# Editing a nanobody against an XRE-family regulator

The target was an XRE-family transcriptional regulator from Bacillota, a protein resembling the bacteriophage lambda C1 repressor; the sequence may cover only one domain. The site spanned several helices and adjoining loops, with charged side chains surrounding hydrophobic ones.

Target sequence: MLTPFGKFSRKLRIDNGELLKDMAGKLGVTSSYLSAVENGKRNAPHEWIDKISDLYSLSPEDRNDLMQAVQASQKVVKIDFEGISSEDRNAILALAREFKSLDEGDKEKIKNILLKNKKRRG

Starting nanobody: EVQLLESGGGEVQPGGSLRLSCAASGFTLSDYAMSWYRQAPGKQREWVSVITRRGTTYYAESVKGRFTISRDNAKNTLYLQMSSLRAEDTAVYYCAKPRQYSSSRSYSGRGYWGQGTLVTVKP

Structure prediction before any mutation:
Amino acid sequence: MLTPFGKFSRKLRIDNGELLKDMAGKLGVTSSYLSAVENGKRNAPHEWIDKISDLYSLSPEDRNDLMQAVQASQKVVKIDFEGISSEDRNAILALAREFKSLDEGDKEKIKNILLKNKKRRG
Amino acid sequence: EVQLLESGGGEVQPGGSLRLSCAASGFTLSDYAMSWYRQAPGKQREWVSVITRRGTTYYAESVKGRFTISRDNAKNTLYLQMSSLRAEDTAVYYCAKPRQYSSSRSYSGRGYWGQGTLVTVKP
Repeated sequence: MLTPFGKFSRKLRIDNGELLKDMAGKLGVTSSYLSAVENGKRNAPHEWIDKISDLYSLSPEDRNDLMQAVQASQKVVKIDFEGISSEDRNAILALAREFKSLDEGDKEKIKNILLKNKKRRG
Repeated sequence: EVQLLESGGGEVQPGGSLRLSCAASGFTLSDYAMSWYRQAPGKQREWVSVITRRGTTYYAESVKGRFTISRDNAKNTLYLQMSSLRAEDTAVYYCAKPRQYSSSRSYSGRGYWGQGTLVTVKP
């Protein structure tokens, strides 16, 4: 039920003796909003990585772990298809539908292509 | 050897003001995000305010506009200026050094709390 971000944030609260409402207050959001982010119903705002790091005095290593937890917690991604051809849109949708059923060799080929292209900057 | 000593609590009338102090020893206060918490009788402890290492301040909604957190780095002391006090502000107030988080490695420190200072706002 908890996302990787939610596991991180809950442990951080426990280690600091805080309630959900305390962390939500520090972040400037409601307890319901923070709970929704922790359960993956909303993505964590990008600025929370630095804000949580400041609020809890995280080390650079812990900040990196937070960043990875935020990235791994995104279960729903909105893609704007504006400017994308119908052929490319259909390929993206086919990938989203079929990825789980690909064999592990094909999955690795796709991951390698995507990670290789990431090195070229966004 | 880390110590946090709160002082400045007392009895006050509604609408009154108090300034709480937290003298820190055994560590450099400005290296940490330092917080005030409070615990009213029969209630869970709750966060009140924090000042970050960079000096940015945040407040619980219930105290925003009435309380001001600050620090004096030369004296290694944290302060909470409280004004417009209300009956619901009655609590033991604690300053706190955060527990250092160490995700997959080992803990790199412990959170510390003072013994607290009682603030009583008379009805």

Every structure and binding outcome came from a prediction of the interface, not from measurement. Numbering is sequential along each chain, and residues belong to the nanobody unless marked as the target's. Each candidate was made from, and compared with, the best design so far, called the reference.

## 1. R53N + Y101F

In CDR2, Arg53 lay against target Ser57 and hydrogen-bonded to the backbone of target Leu58. In CDR3, Tyr101 contacted target Phe8, Lys11 and Asp62. The candidate scored above the start and became the reference. Asn53 made no lasting contact, while Phe101 kept tyrosine's partners, added target Leu12 and formed a backbone hydrogen bond to target Asp62. Dropping the hydroxyl may have suited this partly hydrophobic patch, though neither edit was tested alone.

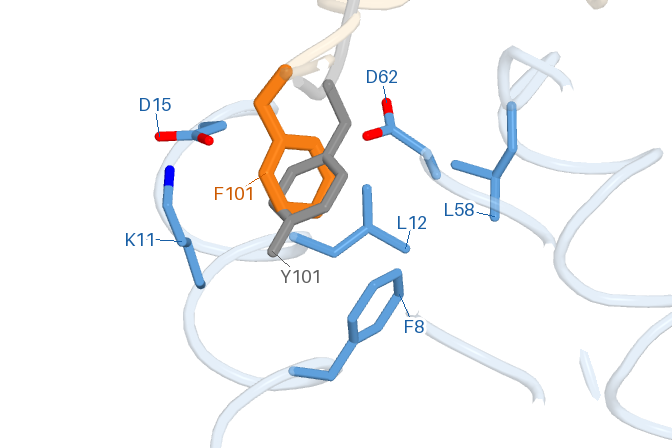
Y101F beside target Phe8, Lys11, Leu12 and Asp62, with the old side chain gray, the new one orange and target residues blue. Dashes in these pictures mark polar contacts in a single prediction; the text goes by what most predictions agree on, which may be fewer bonds.

## 2. P98L + R99K

In CDR3, Pro98 rested on target Tyr56; Arg99 touched target Asp15 and made a backbone hydrogen bond to target Asn16. The pair was predicted to be severely damaging. Leu98 met target Asn16 instead, and Lys99 gained a salt bridge to target Asp15, but Gln100 lost its bond to target Ser57. The bulkier leucine may have displaced the loop.

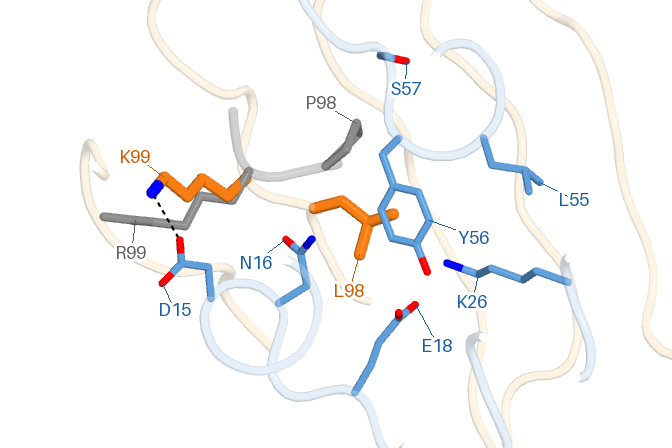
P98L + R99K near target Asp15, Asn16 and Tyr56.

## 3. A33N + R54M

Ala33 in CDR1 touched target Leu55 and bonded through its backbone to target Ser57; Arg54 in CDR2 grazed target Asp54. This candidate scored far below the reference. It could not be placed reliably on the target, so crowding by the larger, polar Asn33 was only a possibility.

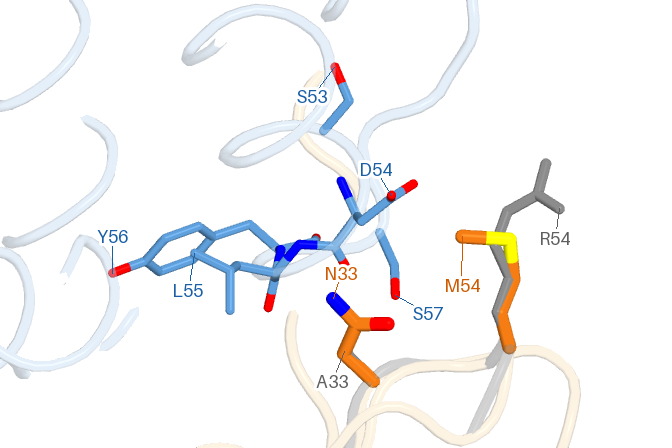
A33N + R54M laid onto the reference pose, near target Asp54, Leu55 and Ser57.

## 4. P98Q + S106D

Pro98 contacted target Tyr56, whereas Ser106 in CDR3 had no consistent partner. The edits were computed to be unfavorable. Gln98 shifted to target Asn16, Asp106 stayed unengaged, and Ser102 lost its hydrogen bond to target Ser59. A longer side chain at 98 may again have disturbed the loop.

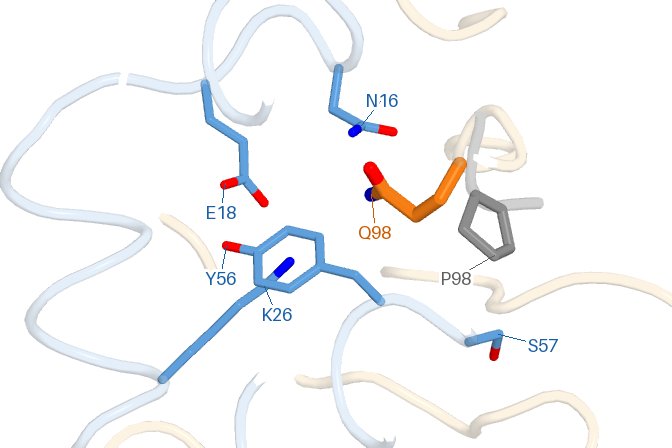
P98Q near target Asn16, Glu18 and Tyr56.

## 5. V50K + R99F

Val50 in CDR2 brushed target Leu55, and Arg99 engaged target Asp15 and Asn16. The combination was predicted to be highly damaging. No dependable pose emerged to explain it, although a charge beside leucine and an aromatic ring beside aspartate were both plausible mismatches.

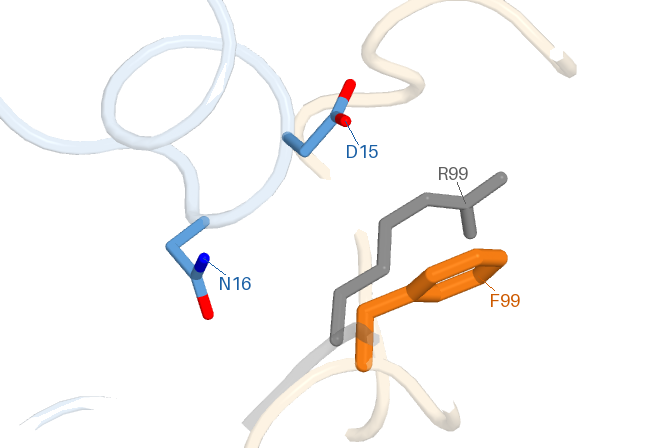
R99F laid onto the reference pose, beside target Asp15 and Asn16.

## 6. P98F + F101M

Pro98 sat against target Tyr56, and Phe101 against target Phe8, Lys11, Leu12 and Asp62. The candidate scored below the reference. Phe98 reached target Asn16 as well as Tyr56. Met101 kept the backbone bond to target Asp62 but no longer packed against it. Either bulk at 98 or replacing a flat ring with a flexible chain could have worsened the fit.

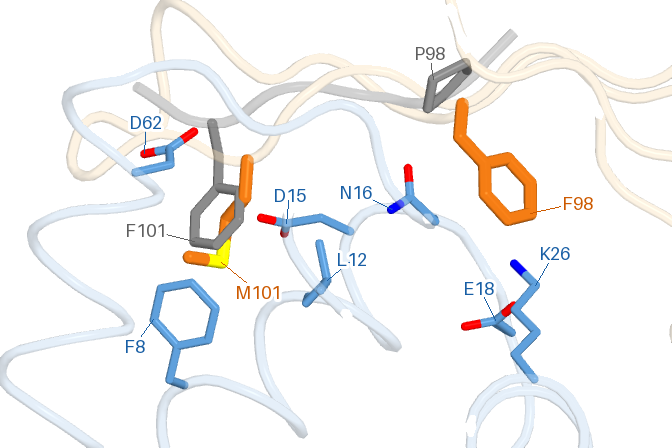
P98F + F101M with target Phe8, Leu12, Asn16 and Asp62.

## 7. R54S + P98Q + S106D + R110F

Arg54 skimmed target Asp54 and Pro98 touched target Tyr56; Ser106 and Arg110 in CDR3 had no stable contacts. Together the edits were computed to be strongly unfavorable. Ser54 hydrogen-bonded to target Asp54, Gln98 touched target Asn16 and Tyr56, and Asp106 and Phe110 remained free. CDR3 lost its bonds to target Ser57 and Ser59. The larger drop than in candidate 4 suggested a cost to replacing one or both arginines near this acidic site.

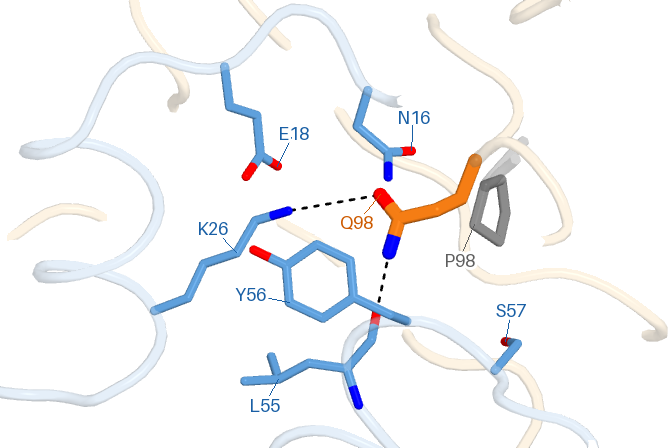
P98Q among target Asn16, Tyr56 and Ser57.

## 8. A33S + P98F + Q100L + S102Y

Ala33 contacted target Leu55 and Ser57, and Pro98 met target Tyr56. Gln100 hydrogen-bonded to the backbone of target Ser57, and Ser102 to target Ser59 and Asp62. The result scored far below the reference. Ser33 bonded to target Leu55 and Ser57, and Phe98 spread onto target Asn16 and Glu18. However, Leu100 disengaged, Tyr102 kept only its backbone bond, and Phe101 left target Phe8 and Lys11. Bulkier neighbors may have unseated that ring.

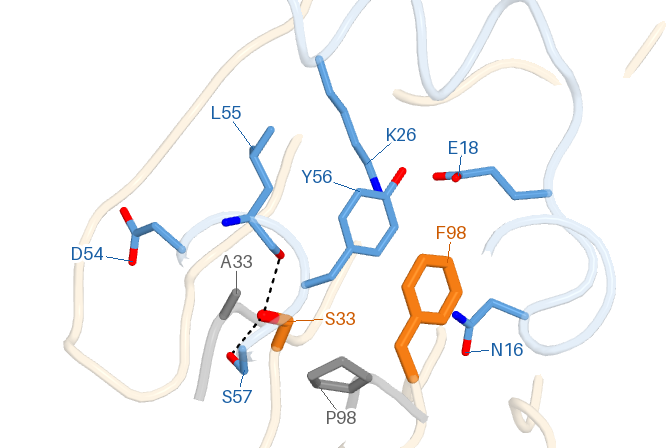
A33S + P98F near target Asn16, Leu55, Tyr56 and Ser57.

## 9. P98L + S102N

Pro98 leaned on target Tyr56, while Ser102 bonded to target Ser59 and, through its backbone, target Asp62. These edits were predicted to be very damaging. Leu98 added target Asn16, Asn102 retained only the backbone bond, and Gln100 released target Ser57. The resemblance to candidate 2 pointed toward leucine, without clearing Asn102.

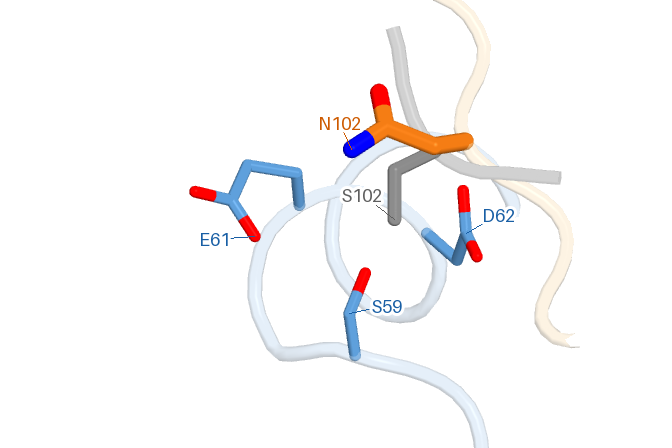
S102N beside target Ser59, Glu61 and Asp62.

## 10. A33P + R99A

Ala33 touched target Leu55 and Arg99 touched target Asp15, with backbone bonds to target Ser57 and Asn16, respectively. The pair was predicted to be advantageous and was carried forward. Pro33 settled against target Tyr56 and Ser57, while Ala99 only grazed target Asp15. Proline may have stiffened CDR1, or alanine may have given CDR3 room to resettle. Framework Glu46 lost its salt bridge to target Lys21, as in several rejected candidates, so that bridge appeared dispensable.

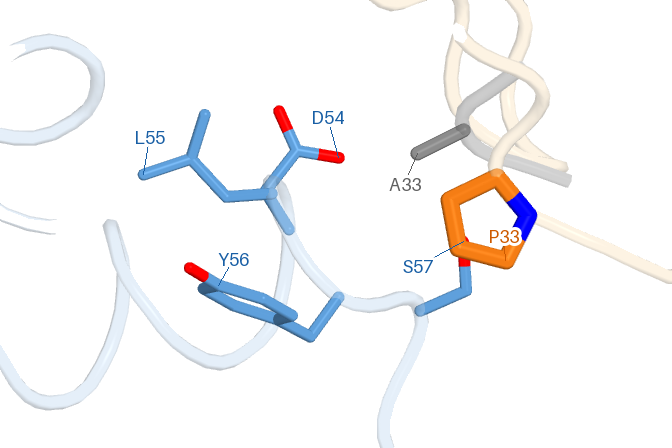
A33P beside target Leu55, Tyr56 and Ser57.

## 11. V50A + F101H + S103F + G109A

In the new reference, Phe101 nestled among target Phe8, Lys11, Leu12, Asp15, Leu58 and Asp62. Ser103 touched target Phe8 and hydrogen-bonded to target Asp62 and Asp65. Val50 brushed target Leu55, and Gly109 brushed target Asp15. The set was computed to be highly unfavorable. His101 kept only target Lys11 and a hydrogen bond to target Asp15, and Phe103 traded serine's side-chain bonds for packing. Ala50 changed little and Ala109 lost contact. The polarity at 101 and 103 probably no longer matched their surroundings.

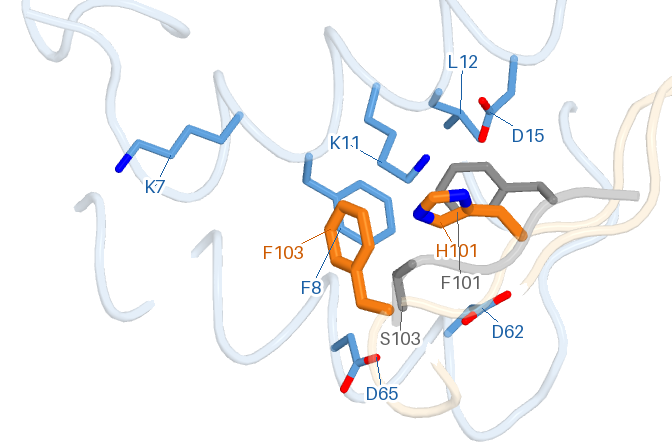
F101H + S103F with target Phe8, Lys11, Asp15, Asp62 and Asp65.

## 12. T52D + F101W

Thr52 in CDR2 hydrogen-bonded to target Asp54 and touched target Leu55; Phe101 occupied the pocket around target Leu12. The candidate scored far below the reference. Trp101 kept the pocket contacts and added a bond to target Asp15, but Asp52 put a negative charge beside target Asp54, and Asn53 lost target Ser57. Repulsion was a likely cause, though tryptophan's size could have contributed.

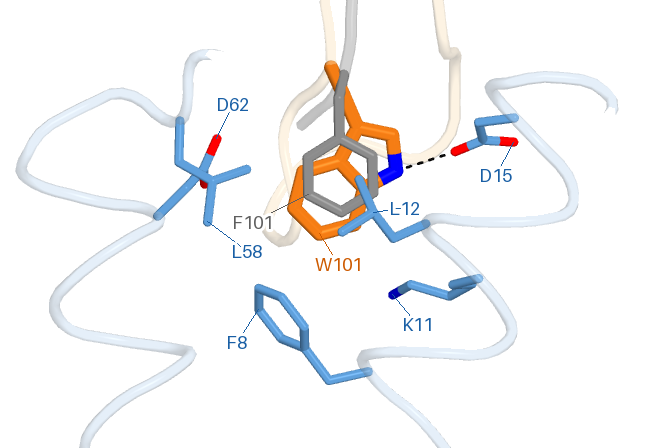
F101W among target Phe8, Leu12, Asp15 and Leu58.

## 13. Y58I + R105D

Tyr58 in CDR2 lay across target Asp54 and Leu55, hydrogen-bonding to the former; Arg105 in CDR3 made a backbone bond to target Lys11. The edits were computed to be unfavorable. Asp105 preserved that bond, whereas Ile58 merely skimmed target Gly25, Lys26 and Leu55, and Thr52 lost its packing. Removing the broad ring may have loosened CDR2.

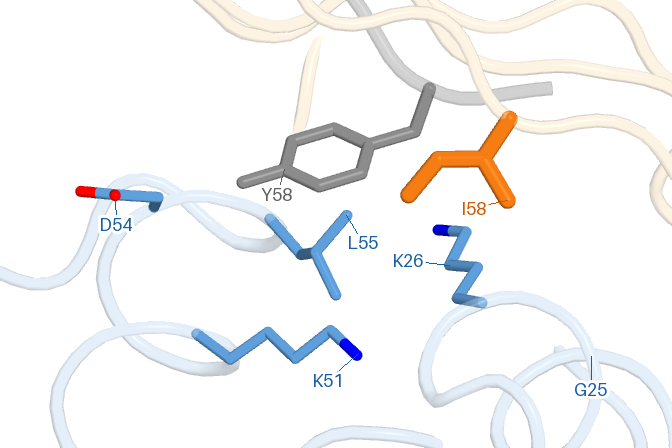
Y58I near target Gly25, Lys26, Asp54 and Leu55.

## 14. F101L + S103D

Phe101 filled its pocket, and Ser103 bonded to target Asp62 and Asp65. Replacing them was predicted to be severely damaging. Leu101 reached only target Leu12, Asp103 had no lasting partner, and CDR3's backbone bonds to target Lys11 disappeared. Leucine probably underfilled the pocket, while the target's aspartates may have repelled Asp103.

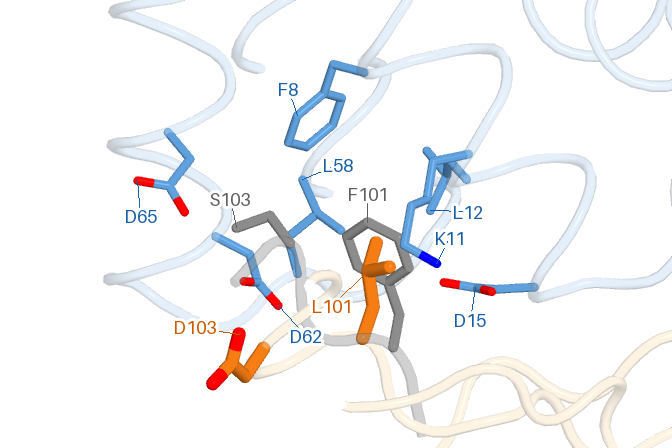
F101L + S103D with target Leu12, Asp62 and Asp65.

## 15. S102N + S103R

The backbone of Ser102 bonded to target Lys11, and Ser103 engaged target Phe8, Asp62 and Asp65. This pair scored far below the reference. Asn102 just reached target Asp62, Arg103 found no stable contact, and Ser108 lost target Lys11 and Asp15. Despite its complementary charge, arginine may have been too long for serine's place.

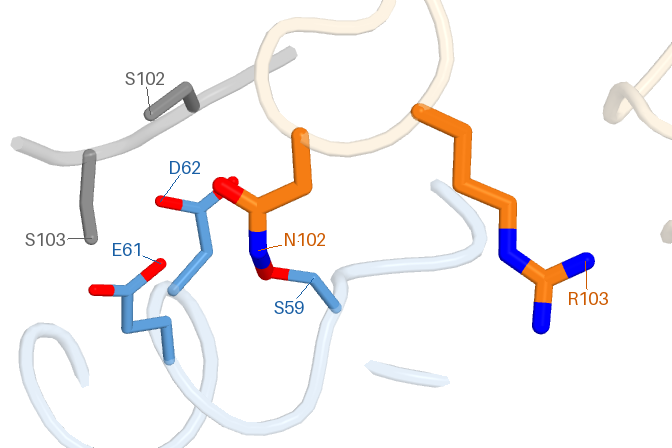
S102N + S103R near target Ser59, Glu61 and Asp62, with the old binder laid onto the new pose.

## 16. Y58F + S108R

Tyr58 hydrogen-bonded to target Asp54, and Ser108 in CDR3 to target Lys11 and Asp15. The combination was computed to be strongly unfavorable. Phe58 retained only target Leu55, and Arg108 held no contact. Losing either hydroxyl could have mattered, as could arginine's bulk.

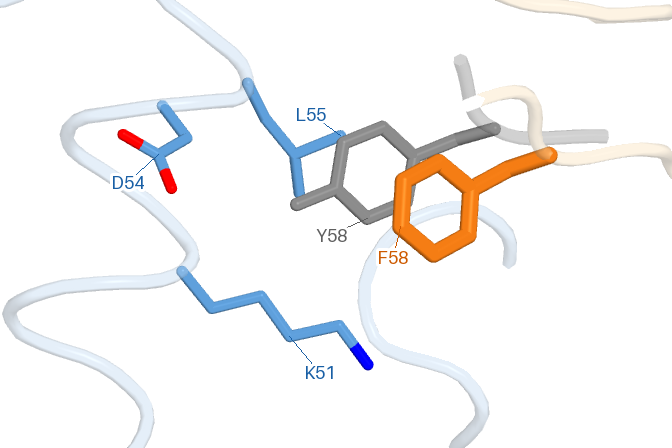
Y58F beside target Lys51, Asp54 and Leu55.

## 17. N53R + P98A + Y107S + G111A

Asn53 touched and hydrogen-bonded to target Ser57. In CDR3, Pro98 now grazed target Asn16, Gly111 grazed target Asp15, and Tyr107 had no regular partner. The candidate scored above the reference and replaced it. Ala111 packed against target Asn16, Ala98 still only brushed it, and Ser107 stayed free. The restored Arg53 scarcely met target Ser57. Pro33 gained target Leu55, and Tyr58 exchanged its bond to target Asp54 for contact with target Lys51. Small CDR3 side chains may have allowed closer seating, but no single edit could be credited.

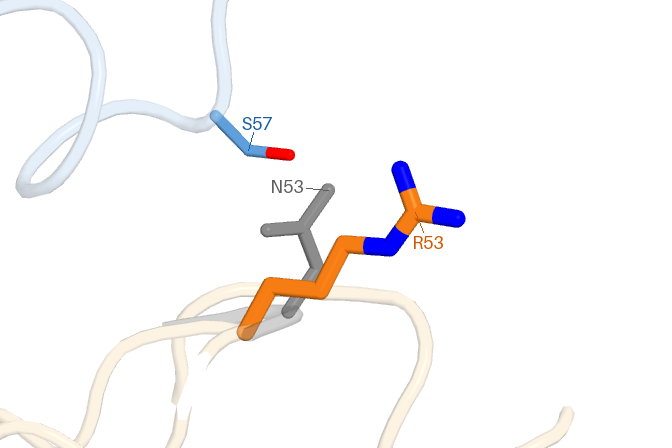
N53R beside target Ser57.

## The final design and what the predictions favored

Candidate 17 was the best overall and scored far above the start, with a confidently predicted interface. It carried A33P + P98A + R99A + Y101F + Y107S + G111A, position 53 having returned to arginine.

Final nanobody: EVQLLESGGGEVQPGGSLRLSCAASGFTLSDYPMSWYRQAPGKQREWVSVITRRGTTYYAESVKGRFTISRDNAKNTLYLQMSSLRAEDTAVYYCAKAAQFSSSRSSSGRAYWGQGTLVTVKP

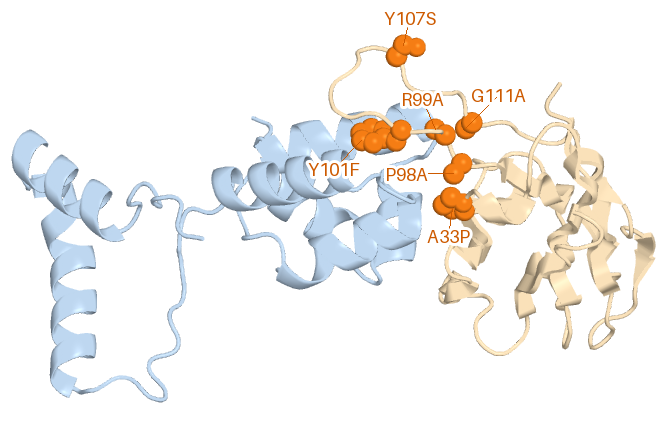
The final complex, with the target pale blue, the binder pale orange and side chains that differ from the start as orange spheres.

Because edits always came in groups, the preferences at each position were inferred. The predictions favored phenylalanine at 101, in the pocket lined by target Phe8, Leu12 and Leu58. Around it they favored small hydrogen-bonding residues: Ser103 for target Asp62 and Asp65, Ser108 for target Lys11 and Asp15, and Ser102 with its backbone bond to target Lys11. Alanines at 98, 99 and 111 suited the surface at target Asp15 and Asn16.

Along target Asp54 to Ser57, the preferred partners were compact, nonpolar Pro33, neutral Thr52 and aromatic Tyr58. The unedited framework completed the interface, notably Tyr37 at target Glu18 and Trp47 across target Asp22, Gly25 and Lys26.

The predictions disfavored designs with larger side chains at 98, 102, 103 or 108, polar residues at 33, replacements for Phe101, or acidic residues at 52 and 103 facing the target's aspartates.